# Mutating a nanobody against a darcynin family protein

The target is a darcynin family protein from Burkholderiales, possibly a single domain of it.

Target sequence: MHRDNVNRLQRPAAPVPPPRPYTVFMLLQAQPDWQALPREQREALCDDALMQVYNRFAAVRLRWHDASAFHGRCTDVLVWETTDLPEYHEAVATLRRHAFLDRQHFALLDVITTIPDGWREYAWETGMGDLSAVPQPA

Starting nanobody, numbered sequentially along the chain: QVKLEESGGGLVQAGGSLRLSCAASGSISDDYTMGWFRQAPGKEREFVADITLEYGSTYYADSVKGRFTIYRDNYKNTVYLQMNSLKPEDTAVYYCNADNLDTLKDYWGQGTQVTVSS

Here is the predicted structure of the unmutated complex.
Amino acid sequence: MHRDNVNRLQRPAAPVPPPRPYTVFMLLQAQPDWQALPREQREALCDDALMQVYNRFAAVRLRWHDASAFHGRCTDVLVWETTDLPEYHEAVATLRRHAFLDRQHFALLDVITTIPDGWREYAWETGMGDLSAVPQPA
Amino acid sequence: QVKLEESGGGLVQAGGSLRLSCAASGSISDDYTMGWFRQAPGKEREFVADITLEYGSTYYADSVKGRFTIYRDNYKNTVYLQMNSLKPEDTAVYYCNADNLDTLKDYWGQGTQVTVSS
Repeated sequence: MHRDNVNRLQRPAAPVPPPRPYTVFMLLQAQPDWQALPREQREALCDDALMQVYNRFAAVRLRWHDASAFHGRCTDVLVWETTDLPEYHEAVATLRRHAFLDRQHFALLDVITTIPDGWREYAWETGMGDLSAVPQPA
Repeated sequence: QVKLEESGGGLVQAGGSLRLSCAASGSISDDYTMGWFRQAPGKEREFVADITLEYGSTYYADSVKGRFTIYRDNYKNTVYLQMNSLKPEDTAVYYCNADNLDTLKDYWGQGTQVTVSS
């Protein structure tokens, strides 16, 4: 029996790194079918979607933002916050199973996955501490 | 770019079985969900079943749970829907869907008719 085996078997587990946070912006354009619904029905559909996410996915938060007064094409932005991308994928799949996100009510304009304060983390990984968090396109 | 080819639809007596298949051509990454929706005449398209490719997690509409089984070929980008104990209310055009959960760019098949006679 190696004396090292006892130490390895009884060492405290390595600390689990903190989960990496992600913020996902889904940019949507409301379609005529959505715009034709009564306000109360639209509110009920939004509340149902939020409740389905909150009831099943503890690592996922979803907020619904109205962009219609500020943007020419984008009417709504869904802002997702998660530390668990697999759970976020299941939440997205849940909403896609319903007509809500199947393009009948909203057209998808873009999905932008981000890391909060990523300029600091990206610069740290590249050795640039404070100025270049955002990669430049060619 | 992903293209979907469905097969396996047809006419069957109530209580019978059918197996639908959906073959995806092109590159499908593990962040896709593949599955089926169906649409009966005069009704909106409704979810039937799907499978998440990375984890193999499956979900079923309540109306088909226990009767339908979705599974994939581990080696191919093909998913199957085994439909048992079919009822006349299962009559619909069944559409395969492949959905990228990161970008929400999805693809649809042309549809395959399933008709269940009483």

All structures and binding effects described here are inferred by computation rather than observed experimentally.

## Trial 1

Alanine in place of the binder's Leu101, in CDR3, is predicted to be damaging. The leucine lies against His89 and Ala93 on a target helix, whereas alanine only grazes His89. New framework contacts with target Arg103 do not compensate, suggesting that the helix needs a nonpolar side chain long enough to cover it. The starting design remains the running best.

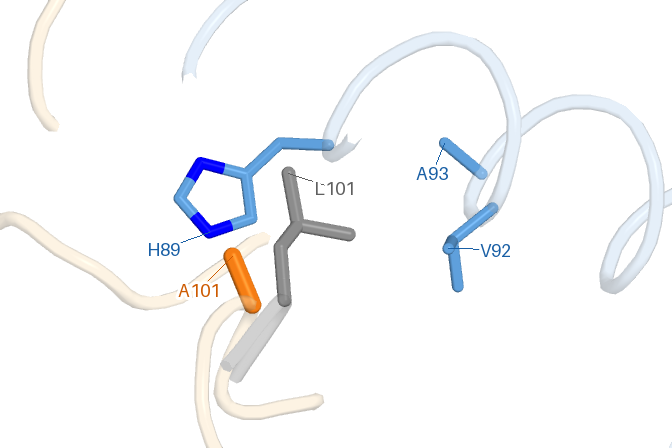
Alanine in place of Leu101 beside target His89, Val92 and Ala93, with the old side chain gray, the new one orange and target residues blue. The close-ups each come from a single predicted structure, whose polar contacts are dashed; the description keeps to bonds found in a majority of the models.

## Trial 2

Proline in place of Thr52 in CDR2, together with arginine in place of Thr103 in CDR3, is predicted to be damaging. Proline cannot make threonine's hydrogen bond to target Glu90, and the arginine finds no lasting partner. The nanobody shifts, and its Leu101 and Asp102 lose their contacts with target His89. Either mutation could be responsible, and neither is kept.

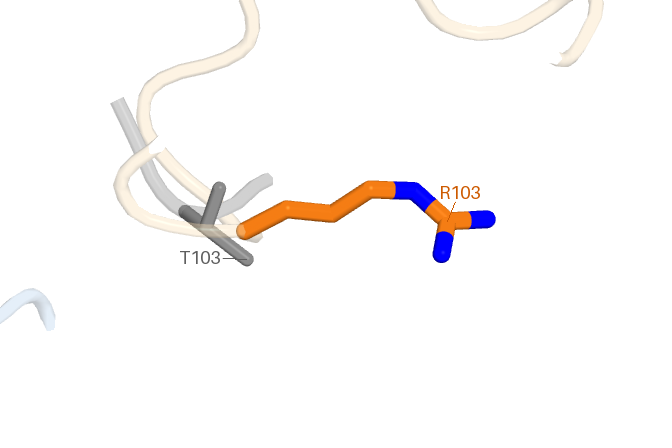
Arginine in place of Thr103, with the old binder overlaid on the new pose and no target residue near enough to draw.

## Trial 3

Serine in place of Asp31 in CDR1 and alanine in place of Glu54 in CDR2 are together predicted to be advantageous. Position 31 still only brushes target His89, and position 54 has no steady contact before or after. Nearby, however, the binder's Thr52 and Tyr55 settle against target Glu90, and its Ser57 gains a hydrogen bond to that residue. Shedding negative charge may ease the approach to this acidic patch, though the mutations cannot be credited separately. Both enter the running best.

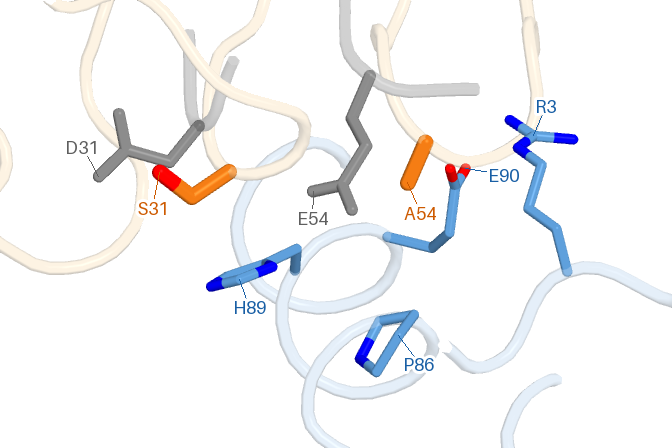
Serine in place of Asp31 and alanine in place of Glu54, with target Arg3, Pro86, His89 and Glu90.

## Trial 4

With lysine in place of Ser31 and leucine in place of Asp102 in CDR3, the change is predicted to be severely damaging. Lysine makes as little contact with target His89 as serine does. Leucine still rests on that histidine but cannot accept the hydrogen bond that aspartate does, and the bond from binder Ser57 to target Glu90 also disappears. These polar losses may explain the result, and the pair is dropped.

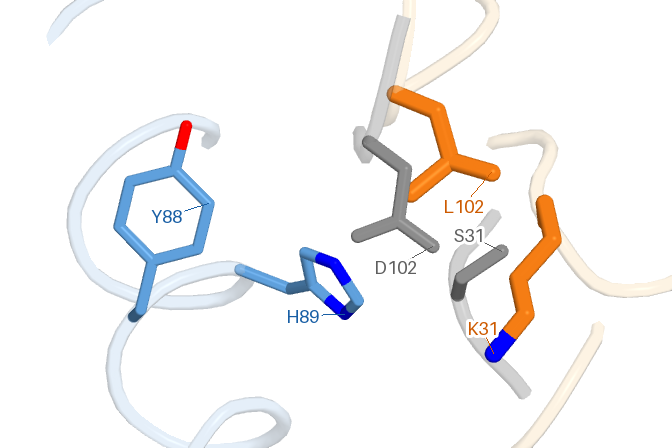
Leucine in place of Asp102 and lysine in place of Ser31, with target Tyr88 and His89.

## Trial 5

Glutamate in place of Asp99, in CDR3, is predicted to be tolerated. Either acid forms salt bridges with target Arg96 and Arg103, whose flexible side chains can presumably accommodate the extra methylene. With no clear gain, the running best keeps aspartate.

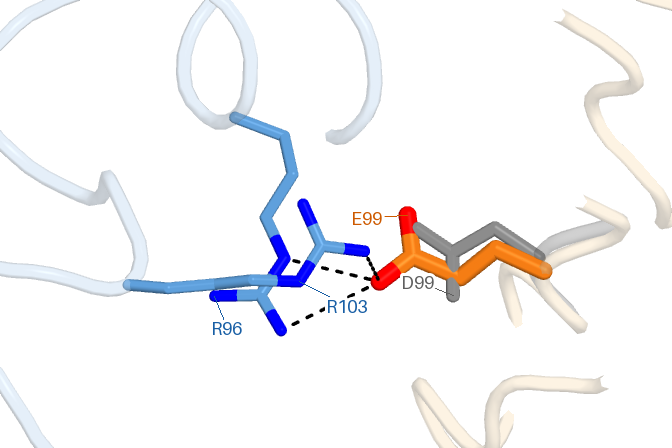
Glutamate in place of Asp99, with target Arg96 and Arg103.

## Trial 6

Asparagine in place of Asp50 in CDR2, combined with valine in place of the binder's Leu101, is predicted to be very damaging. Aspartate forms a salt bridge with target Arg97, which the neutral asparagine hardly reaches. Valine keeps leucine's contacts with target His89, Val92 and Ala93. The lost charge pair is the more visible explanation, but the shorter valine may contribute too. Neither is retained.

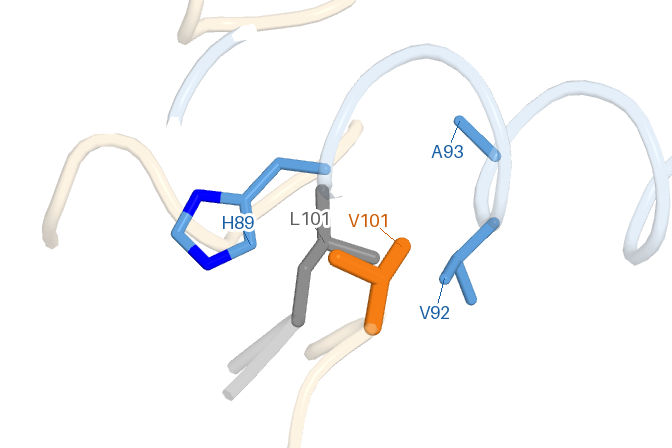
Valine in place of Leu101, with target His89, Val92 and Ala93.

## Trial 7

Tryptophan in place of Leu104, in CDR3, is predicted to be advantageous. The leucine sits against target Met26, Arg96, Leu108 and Val111. Tryptophan gives up Val111 and a backbone hydrogen bond to Arg96, but extends to the target's Leu28 and Leu101. The broad indole ring probably fills this largely hydrophobic hollow between helix and strands more completely. In CDR2, Tyr55 also gains a hydrogen bond to target Asp84. This becomes the running best.

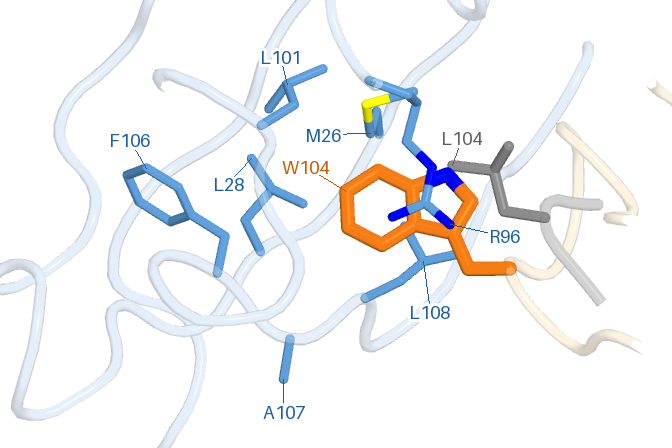
Tryptophan in place of Leu104, among target residues including Met26, Leu28, Arg96, Leu101 and Leu108.

## Trial 8

Isoleucine in place of Tyr55, in CDR2, is predicted to be damaging. Tyrosine spreads across target Asp84, Pro86, Glu87 and Glu90, hydrogen bonding to Asp84 and making a backbone hydrogen bond with Glu90. Isoleucine retains only nonpolar contact with Pro86 and Glu90. This acidic surface seems to suit a long, flat side chain with a polar tip, and tyrosine stays.

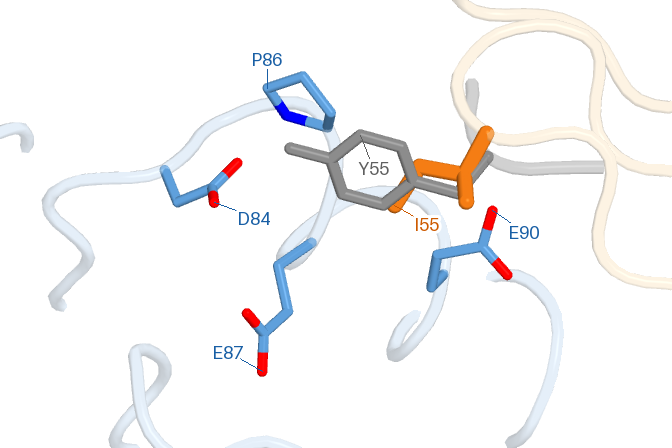
Isoleucine in place of Tyr55, with target Asp84, Pro86, Glu87 and Glu90.

## Trial 9

The pairing of asparagine in place of Tyr55 and serine in place of Asp102 is predicted to be strongly damaging. Asparagine holds none of tyrosine's contacts, and serine loses the hydrogen bond to target His89. The binder's Thr52 and Ser57 also give up contacts with target Glu90. CDR2 and CDR3 both appear to loosen, so the cost cannot be assigned to one mutation. Both are discarded.

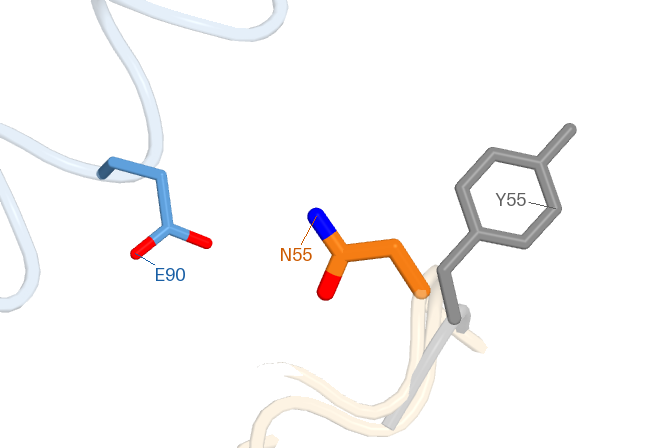
Asparagine in place of Tyr55 near target Glu90, with the old binder overlaid on the new pose.

## Trial 10

Threonine in place of Ser31 is predicted to be tolerated. Serine now rests against target His89, while threonine only skims it. That contact seems to matter little, and the running best keeps serine.

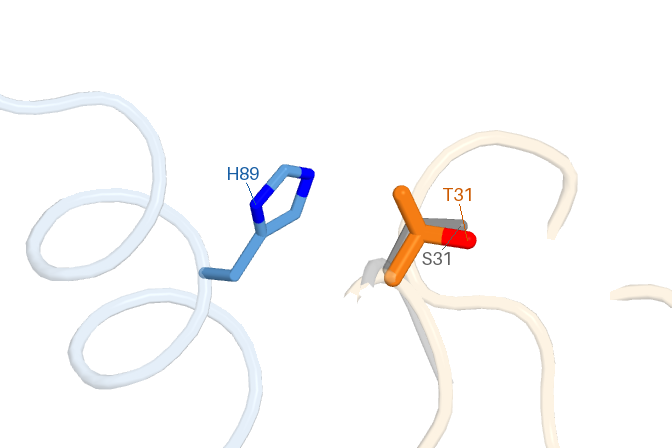
Threonine in place of Ser31, with target His89.

## Trial 11

Isoleucine in place of the binder's Thr103 is predicted to be damaging, and is not adopted. Both side chains make only glancing contact with target Leu108, so the added hydrophobic bulk finds little to cover. The contacts do not explain the decline.

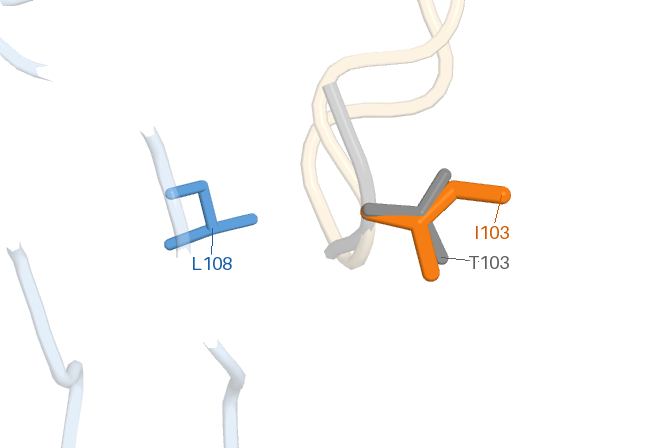
Isoleucine in place of Thr103, with target Leu108.

## Trial 12

Taken together, histidine in place of Tyr55 and methionine in place of the binder's Leu101 are predicted to be damaging. Histidine preserves the contacts with target Pro86, Glu87 and Glu90 but does not reach Asp84. Methionine covers the same helical patch as leucine and adds target Arg96. Losing Asp84 would fit the other replacements of Tyr55, although methionine's share is unknown. The running best is unchanged.

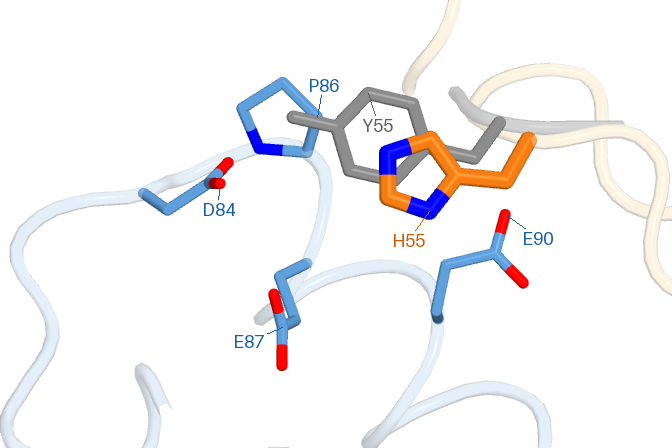
Histidine in place of Tyr55, with target Asp84, Pro86, Glu87 and Glu90.

## Trial 13

Arginine in place of Asp99 is predicted to be damaging. The salt bridges to target Arg96 and Arg103 vanish, and a positive charge now lies against Arg96. Since glutamate is tolerated here, negative charge appears to matter more than exact length. Aspartate stays.

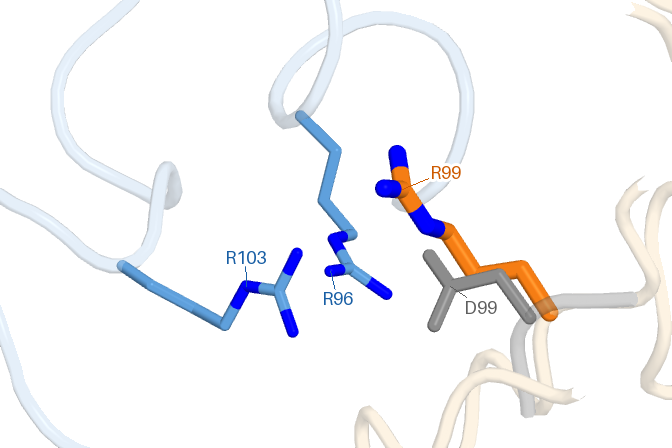
Arginine in place of Asp99, with target Arg96 and Arg103.

## Trial 14

Phenylalanine in place of Thr33, in CDR1, is predicted to be advantageous. Threonine scarcely reaches target Ala93, while the ring lies against it. Alanine's small side chain plausibly leaves room on the helix for a large nonpolar partner. CDR2 gains as well: Gly56 makes a backbone hydrogen bond with target Glu90, Ser57 bonds to target Arg97, and Tyr59 meets target His98. The mutation joins the running best.

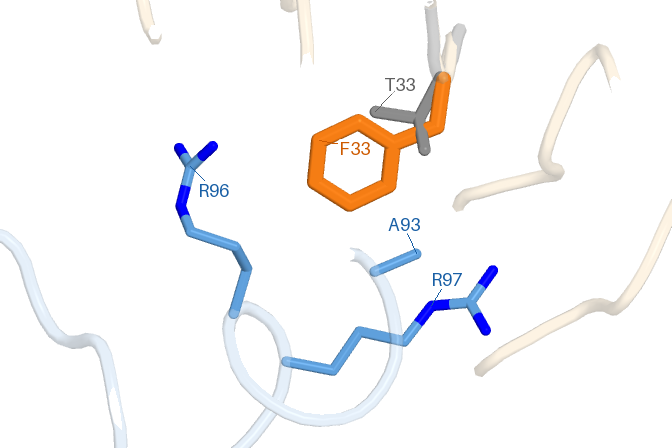
Phenylalanine in place of Thr33, with target Ala93, Arg96 and Arg97.

## Trial 15

Glutamine in place of Asp99, along with methionine in place of Trp104, is predicted to be heavily damaging. Glutamine hydrogen bonds to target Arg96 but cannot form salt bridges. Methionine touches the target's Val92 and Leu108, losing tryptophan's contacts with Leu28, Arg96 and Leu101. Binder Phe33 also leaves target Ala93, and binder Tyr55 leaves target Asp84. Lost charge and poorer filling could each contribute, and neither mutation is kept.

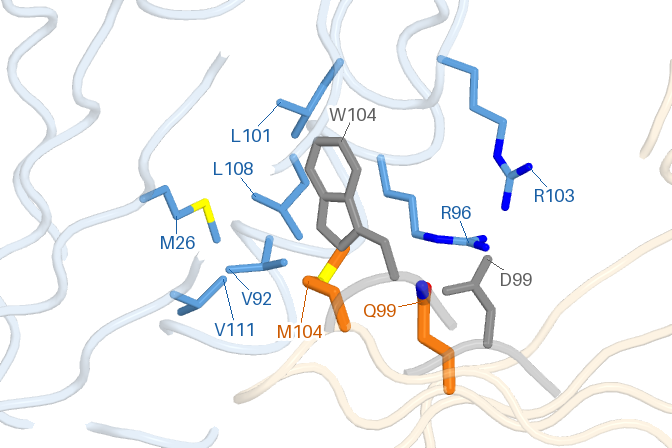
Methionine in place of Trp104 and glutamine in place of Asp99, with target residues including Val92, Arg96, Arg103 and Leu108.

## The best design

The best design overall comes from trial 14 and carries Ser31, Phe33, Ala54 and Trp104. It is predicted to bind far better than the start, with a confidently modelled interface.

Final sequence: QVKLEESGGGLVQAGGSLRLSCAASGSISDSYFMGWFRQAPGKEREFVADITLAYGSTYYADSVKGRFTIYRDNYKNTVYLQMNSLKPEDTAVYYCNADNLDTWKDYWGQGTQVTVSS

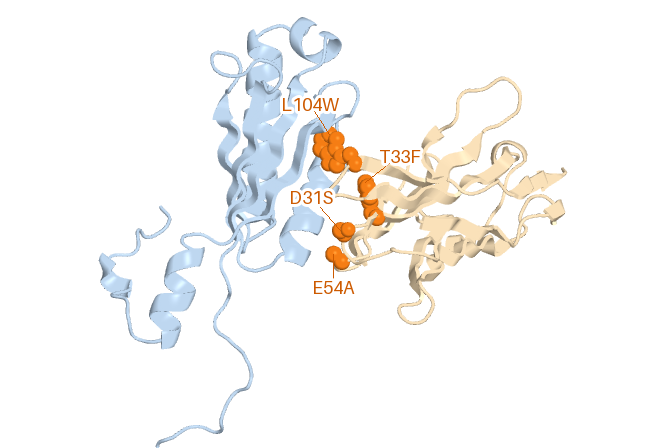
The final complex, with the target pale blue, the binder pale orange and side chains that differ from the start as orange spheres.

## What this target wants from a binder

The predictions favor nonpolar coverage of the target's central contact helix and the hollow beside it. That means binder Trp104 reaching the target's Leu28, Leu101 and Leu108, binder Phe33 over Ala93, and a side chain the size of leucine at binder position 101, across His89, Val92 and Ala93.

They also favor acids opposite the target's arginines: aspartate or glutamate at binder position 99 for Arg96 and Arg103. The modelled interface adds binder Asp50 facing Arg97, Asp106 facing Arg103, and Asp102 hydrogen bonded to His89. Asp50 and Asp102 are changed only alongside other mutations, and Asp106 not at all, so their individual importance is less certain.

Along the acidic patch from target Asp84 to Glu90, the preference is for tyrosine at binder position 55, with Thr52 and Ser57 supplying hydrogen bonds to Glu90. Small neutral residues at binder positions 31 and 54 are favored as a pair over the original acids.

The predictions argue against positive charge at binder position 99, truncation at 101, shorter replacements for Tyr55, and isoleucine at 103, where extra hydrophobic bulk finds little to rest on.